# Designing a minibinder for a Streptomyces RlpA-like protein

Target, an RlpA-like double-psi beta-barrel domain-containing protein from an unclassified Streptomyces: MHHGKATFYTDAGTGACGKPLDAATQRIVAVAQKWWTTANPNRDPLCHTKVRVTYRGRSITVPVRDKCWGCAPNAIDLGAPAFAKLGNPAQGVLKGVKWKFVR

Starting minibinder, 86 residues: DLRALVRRARRDPAGTVEEIVRVLAGLSVEHLERLGRRLVERGLVEEPQAEEAVRFLRAVRAGEGVHIPHTIAEVAHLMLRAAAEE

Structure prediction before any mutation:
């Protein structure tokens, strides 16, 4: 179980897992570069992994689809729709989220 | 000095992304495309990722505070390392 901050982003393009993504419309997550173990992230086991995020009693599970170079180790960057399920987008940052890799 | 920047990027990947992009944006398009092809040949990225990064780097203007997408930051770090090997 990790404790950190959650932010959101809206990027579109080819994600770290080699698939097209649109963070503005998809429930996905980017996790810090430290968690990635392969030279080509497209082939990383994380690309078949999900993250369960809990914030103030609300939980979602979203697939890892991207690598966040700007994240502290326990910070996560959510696709905007995923963030909105946990908290108000106007906050920009949710402090005190709990999360873990699942599956 | 590209080697010095590679060393700093290893210690502080998040804090060096903007400088890496600025340095790469100063390279010619042909040079950027060559670096991108090398990364694809080495199996480090896929061709669409390299193409997106070259397009982004061509569009970057010096001195602007530009949001750098996660996928561009990834390729930029790899391109810098490849350029430092030359």
């Amino acid at each position: 179980m990790h404790h950190g901050k959650a932010t959101f982003y809206t990027d579109a393009g080819t994600g770290a897992c080699g698939k097209p993504l649109d963070a503005a419309t998809q429930r996905i997550v980017a996790v810090a570069q430290k968690w990635w173990t392969t030279a080509n992230p497209n082939r990383d086991p994380l690309c078949h992994t999900k993250v369960r995020v809990t914030y103030r009693g609300r939980s979602i599970t979203v697939p890892v689809r991207d690598k966040c170079w700007g994240c502290a180790p326990n910070a996560i960057d959510l696709g905007a729709p995923a963030f909105a399920k946990l908290g108000n987008p106007a906050q920009g940052v949710l402090k005190g989220v709990k999360w873990k890799f699942v599956r | 000095d590209l080697r010095a920047l590679v060393r700093r990027a290893r210690r502080d990947p998040a804090g060096t992304v903007e400088e890496i992009v600025r340095v790469l944006a100063g390279l010619s398009v042909e040079h950027l495309e060559r670096l991108g092809r090398r990364l694809v040949e080495r199996g480090l990225v896929e061709e669409p990722q390299a193409e997106e990064a070259v397009r982004f780097l061509r569009a970057v203007r010096a001195g602007e505070g530009v949001h750098i997408p996660h996928t561009i930051a990834e390729v930029a770090h790899l391109m810098l390392r490849a350029a430092a090997e030359e």

The target site included strand residues Tyr9, Gly13 to Gly15, Gly18, Asp66 to Cys68 and Asp77, along with loop residues Asp11, Ala39 to Arg43, Trp69 and Gly70. All structures and effects on binding described here were computed, and none was tested experimentally. Each variant carried swaps in the binder and was compared with the best design so far, initially the starting sequence, which had no reliably modeled binding position.

## 1. A14L

With A14L, predicted affinity was essentially unchanged. The swap enlarged a nonpolar side chain in the binder's helix 2, but neither version docked convincingly, so there were no contacts to compare. The starting design was retained.

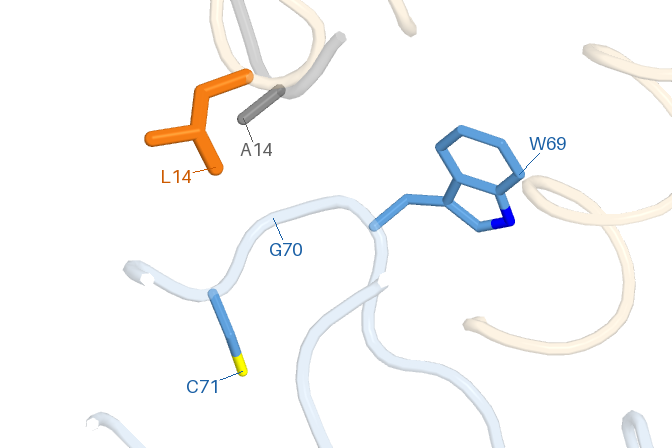
A14L is shown with target Trp69, Gly70 and Cys71, with the old side chain gray, the new one orange and target residues blue. The close-ups each come from a single predicted structure, whose polar contacts are dashed; the discussion ignores those that don't recur across predictions.

## 2. H70S

H70S was disfavored by the calculation and was dropped. A small hydroxyl-bearing side chain replaced an imidazole ring in helix 5. With the binder's placement still uncertain, no contact could account for the decline.

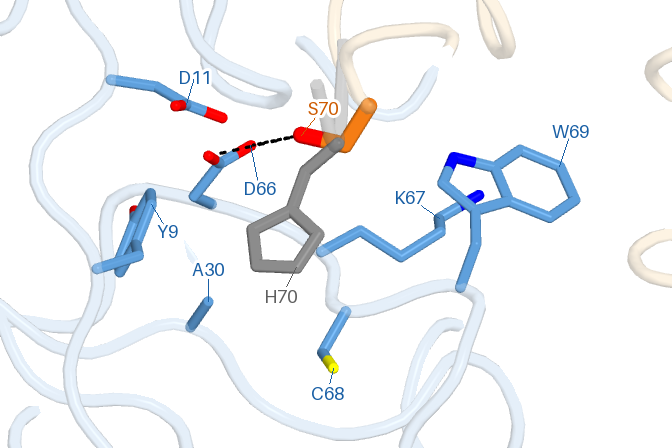
H70S is shown with target Tyr9, Asp11 and Asp66 to Trp69.

## 3. E46N

E46N gave a much higher predicted affinity and became the best design so far. The binder now took up a well-defined position, with its loop residue Asn46 hydrogen-bonded to the backbone of target Gly18. A short, neutral amide probably suited this backbone better than the longer, charged glutamate, which cannot donate a hydrogen bond.

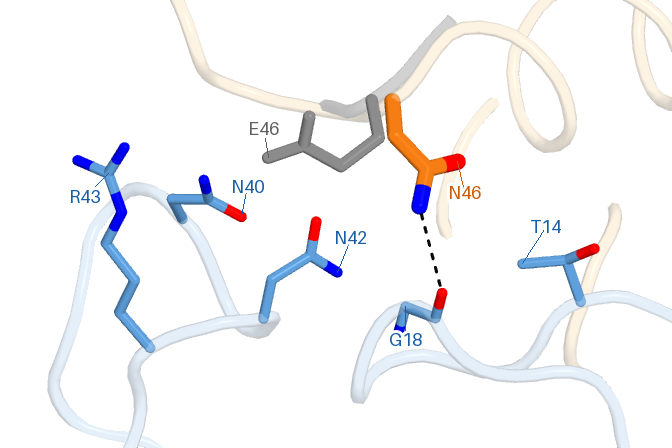
E46N is shown with target Thr14, Gly18, Asn40, Asn42 and Arg43.

## 4. P69D

Predicted affinity fell sharply with P69D, which was discarded. In a binder loop, Pro69 had rested against target Asp11. Aspartate kept that contact but brought negative charges together, a likely source of repulsion. Binder His70 gained a backbone hydrogen bond to Asp11, while binder His67 and Thr71 lost packing on target Asp11 and Gly13, respectively.

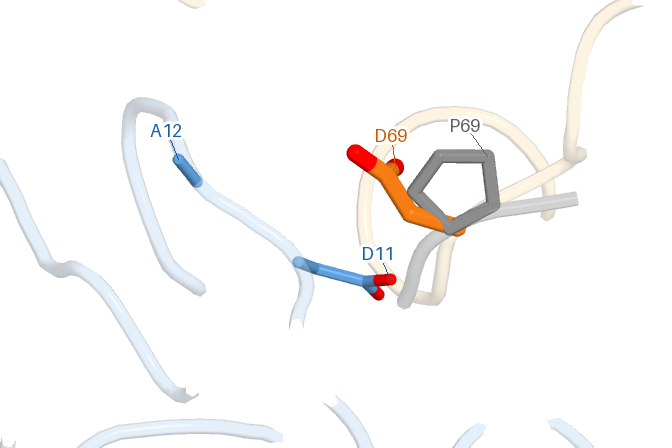
P69D is shown with target Asp11 and Ala12.

## 5. N46T

N46T ranked far lower, so Asn46 stayed. Threonine only grazed target Thr14, Gly18 and Asn42, and the hydrogen bond to Gly18 vanished, as did the one from binder Gln49 to target Asn42. New hydrogen bonds from binder His70 and Thr71 did not compensate. Threonine's shorter, branched side chain apparently could not reproduce the reach of the amide.

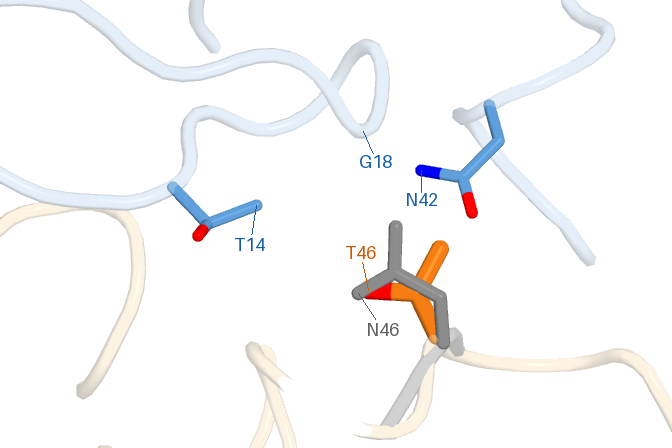
N46T is shown with target Thr14, Gly18 and Asn42.

## 6. H67T

The swap H67T was expected to reduce affinity and was not kept. Binder loop residue His67 had packed against target Asp11 and hydrogen-bonded to it, whereas threonine made no lasting contact, probably being too short. Binder His70 gained a backbone hydrogen bond to Asp11 but lost its packing against target Asp66.

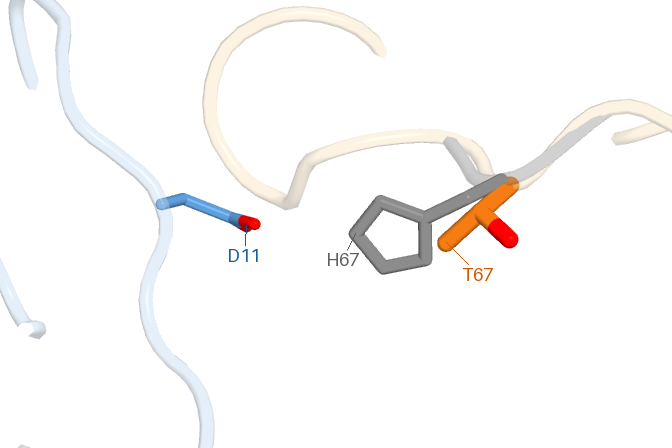
H67T is shown with target Asp11.

## 7. N46Q+Q49D+H70Y+A73M

For N46Q+Q49D+H70Y+A73M, predicted affinity was far lower, and the variant was rejected. It no longer docked reliably. Besides altering Asn46, it shortened Gln49 in helix 4, which had hydrogen-bonded to target Asn42 and the Gly15 backbone. It also enlarged binder His70, hydrogen-bonded to target Asp77, and binder Ala73, which lay against target Trp69. No single swap could be blamed.

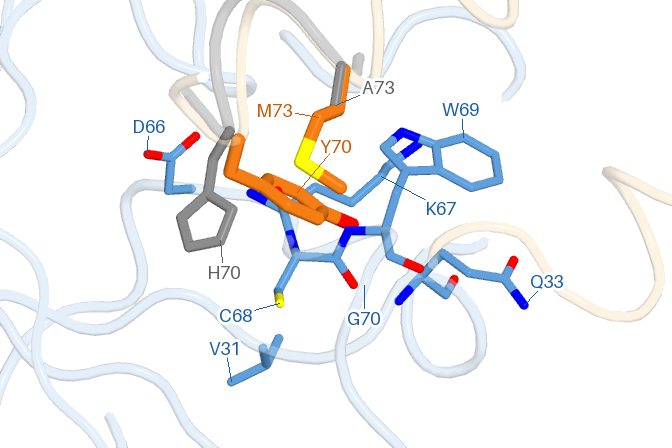
H70Y and A73M are overlaid on the earlier design's pose, with target Val31, Gln33 and Asp66 to Gly70.

## 8. Q49L+E52L+A73K+E74D

The calculation strongly disfavored Q49L+E52L+A73K+E74D, and it was set aside. No dependable binding position remained. Leucine side chains could not supply the hydrogen bonds of binder Gln49, or those from binder Glu52 to target Thr14. In helix 5, position 73 became long and charged, and Glu74, which had formed a salt bridge with target Lys67, was shortened. Any of these might have contributed.

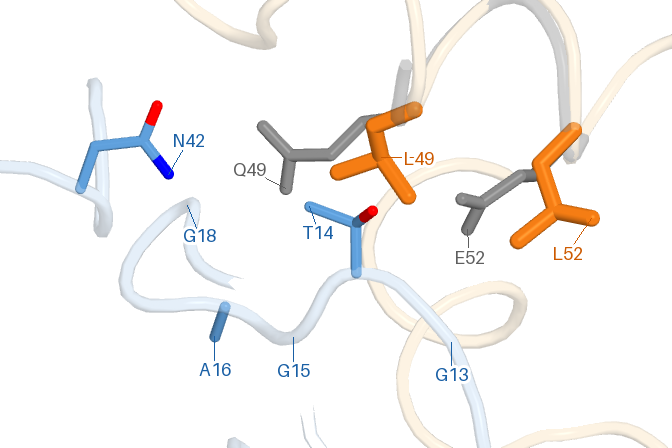
E52L and Q49L are overlaid on the earlier design's pose, with target Gly13 to Ala16, Gly18 and Asn42.

## 9. A14L+L44K+E52I+E74D

A14L+L44K+E52I+E74D also ranked much lower and was abandoned. Binder Ala14 had touched target Gly70, and binder Leu44 had touched target Ala39. The variant added bulk at the former and charge at the latter, removed the Glu52 carboxylate and shortened Glu74. Its placement became uncertain, leaving the individual effects unresolved.

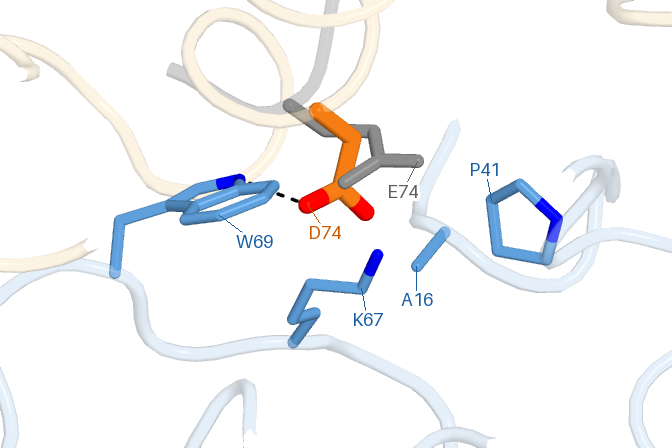
E74D is shown with target Ala16, Pro41, Lys67 and Trp69.

## 10. H70I

H70I alone caused a large fall in predicted affinity, so histidine was retained. Binder His70 had nestled among target Tyr9, Asp66, Lys67 and Cys68 while hydrogen-bonding to Asp77. With isoleucine, the binder had no well-defined position. This partly charged pocket appeared to suit a flat, polar ring better than a branched hydrocarbon.

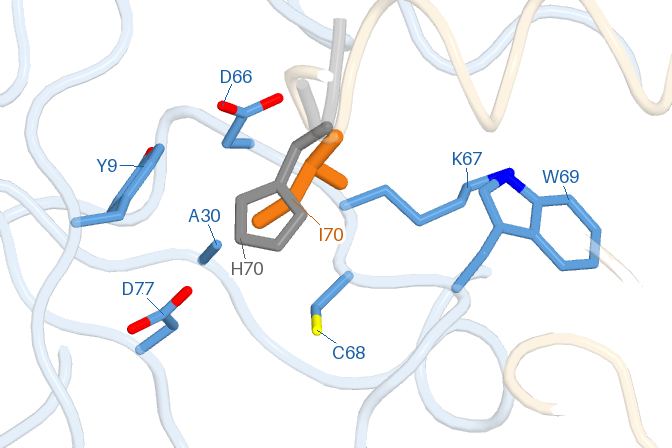
H70I is overlaid on the earlier design's pose, with target Tyr9, Ala30, Asp66 to Trp69 and Asp77.

## 11. H77F

Predicted affinity rose with H77F, which joined E46N in the best design so far. Both the old and new rings in helix 5 packed against target Trp69, but the less polar phenylalanine was plausibly a better partner for the indole. Binder His70 gained a backbone hydrogen bond to target Asp11, while binder Leu44, His67 and His70 each lost some packing.

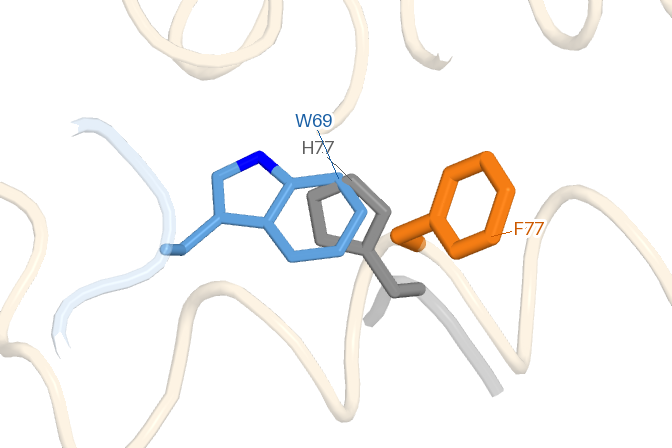
H77F is shown with target Trp69.

## 12. P13L+L44F+V45I+P48Q

P13L+L44F+V45I+P48Q was expected to reduce affinity greatly and went no further. Binder positions 13 and 48 still touched target Trp69 and Thr14, respectively, Phe44 packed on target Ala39, and position 45 remained peripheral. However, binder Ala14 lost contact with target Gly70, and binder Gln49 lost its hydrogen bond to target Gly15. Replacing the prolines may have shifted helices 2 and 4, although no swap was isolated.

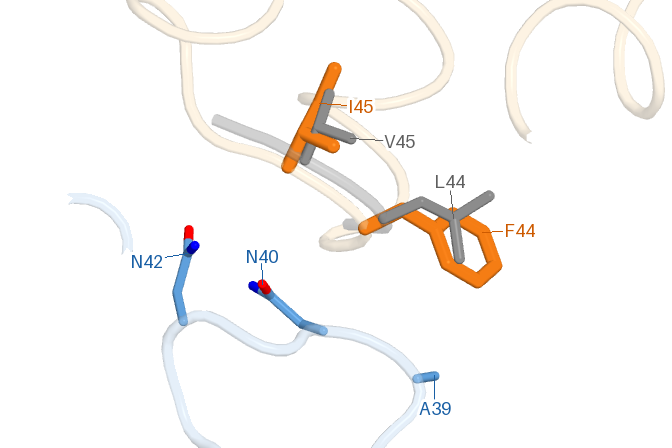
L44F and V45I are shown with target Ala39, Asn40 and Asn42.

## 13. E52D

With E52D, predicted affinity was lower, and Glu52 was kept. Aspartate in helix 4 preserved the hydrogen bonds to the side chain and backbone of target Thr14 but no longer packed against Gly13 and Thr14. Since the charge was unchanged, glutamate's extra methylene group probably mattered for covering this strand.

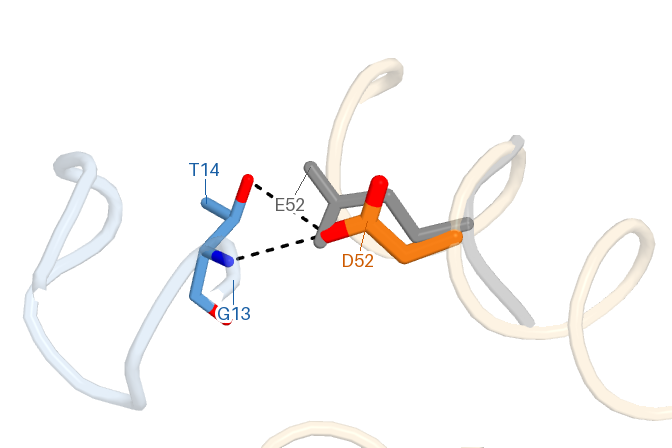
E52D is shown with target Gly13 and Thr14.

## 14. P13M+G43S+N46Y+H70Y

A steep drop in predicted affinity followed P13M+G43S+N46Y+H70Y, ruling it out. The binder could not be placed reliably. Bulky tyrosines replaced its hydrogen-bonding Asn46 and His70, a plausible cause. However, the swaps at binder Pro13, beside target Trp69, and binder Gly43, whose backbone had hydrogen-bonded to target Asn40, could also have contributed.

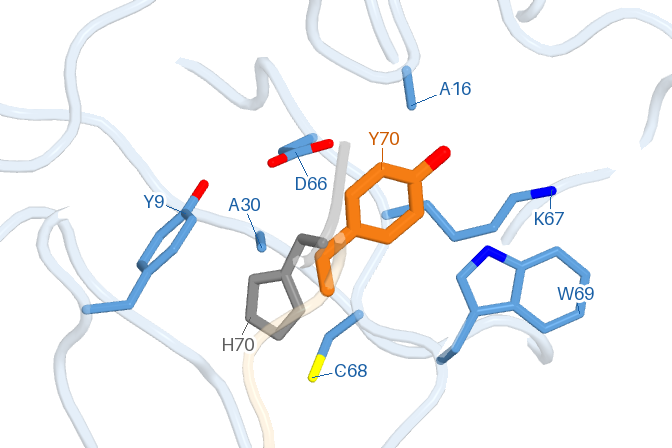
H70Y is shown with target Tyr9, Ala16, Ala30 and Asp66 to Trp69.

## 15. A14E+H70N+E74D+F77M

A14E+H70N+E74D+F77M ranked lower and was not adopted. Binder Asn70 kept the hydrogen bonds to target Asp11 and Asp77 but lost packing against Cys68 and Asp77. Binder Asp74 kept the salt bridge to target Lys67 but no longer reached Trp69. Binder Glu14 and Met77 maintained the earlier contacts. Thinner packing may have explained the decline, despite new contacts from binder Leu44 and Thr71.

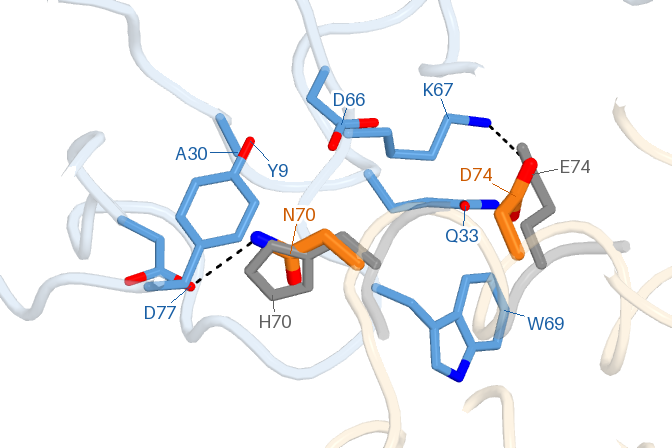
H70N and E74D are shown with target Tyr9, Ala30, Gln33, Asp66, Lys67, Trp69 and Asp77.

## 16. Q49E

Q49E was disfavored by the calculation, leaving Gln49 in place. Glutamate still packed on target Thr14 and hydrogen-bonded to Asn42, but the bond to the Gly15 backbone disappeared. Because the side chains are similar in shape, the likely cause was the exchange of a hydrogen-donating amide for a charged acceptor.

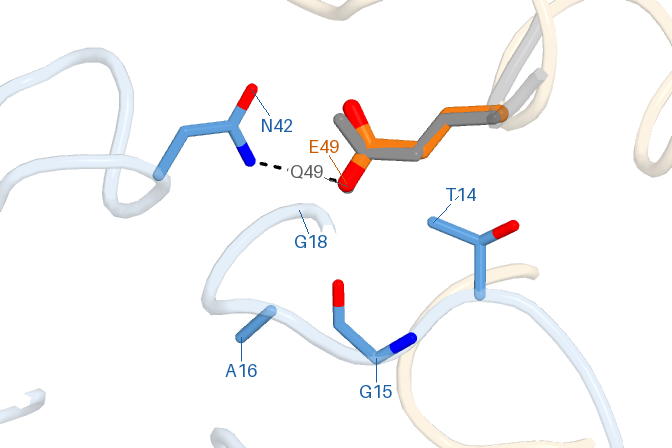
Q49E is shown with target Thr14 to Ala16, Gly18 and Asn42.

## 17. V45F

V45F left predicted affinity about the same and was not carried forward. Valine and phenylalanine alike merely brushed target Asn40 and Asn42, suggesting that this binder loop position had little to gain from a larger nonpolar side chain.

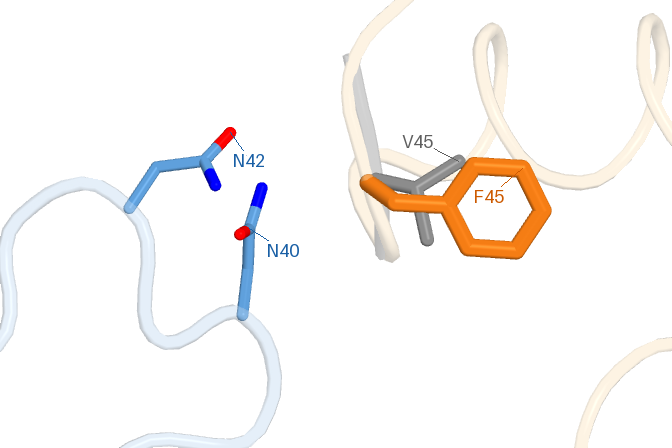
V45F is shown with target Asn40 and Asn42.

## 18. A9G+G43D+V45F+E74W

A9G+G43D+V45F+E74W was expected to enhance affinity and was adopted. Binder Asp43 kept the backbone hydrogen bond to target Asn40, adding a side-chain bond to it and a salt bridge with target Arg43. Binder Trp74 gave up the salt bridge to target Lys67 but packed across Ala16, Pro41, Lys67 and Trp69.

Binder Asn46 gained a hydrogen bond to target Asn42, and binder His70 packed more widely, while Thr71 lost packing. Binder Gly9 and Phe45 scarcely met the target. The contacts pointed to G43D and E74W as likely contributors, though neither was tested alone.

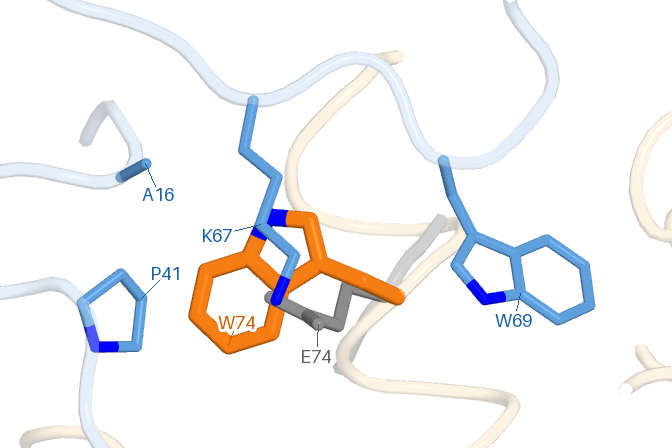
E74W is shown with target Ala16, Pro41, Lys67 and Trp69.

## The final design and what the target wants

The best design overall carried A9G+G43D+V45F+E46N+E74W+H77F. It ranked far above the start and had a confidently modeled interface.

Final sequence: DLRALVRRGRRDPAGTVEEIVRVLAGLSVEHLERLGRRLVERDLFNEPQAEEAVRFLRAVRAGEGVHIPHTIAWVAFLMLRAAAEE

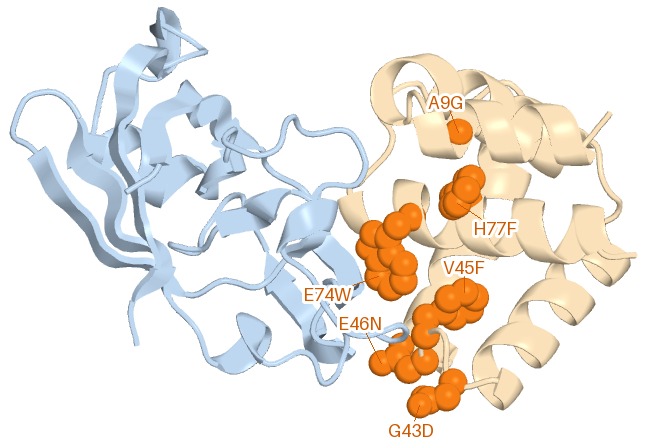
The final complex is shown with the target pale blue, the binder pale orange and side chains that differ from the start as orange spheres.

Along the target's Gly13 to Gly18 stretch, the predictions favored polar side chains of the right length and bonding pattern. These were binder Asn46 for the Gly18 backbone, Gln49 for the Gly15 backbone and Glu52 for Thr14. Near target Asp11, they favored binder His67 and Pro69, with His70 filling the pocket by target Tyr9 and Asp77.

Around target Trp69, the predictions favored a largely nonpolar surface, formed by binder Pro13, Val17, Ile20, Ala73, Trp74 and Phe77. An acidic binder residue 43 appeared to suit target Arg43, although its benefit, like that of Trp74, was inferred from a combined variant. Binder position 45 mattered little.

The calculations argued against placing a negative charge beside target Asp11, exchanging the binder's amides at 46 and 49 for acids, shortening its side chains at 46, 52 or 67, and replacing its His70.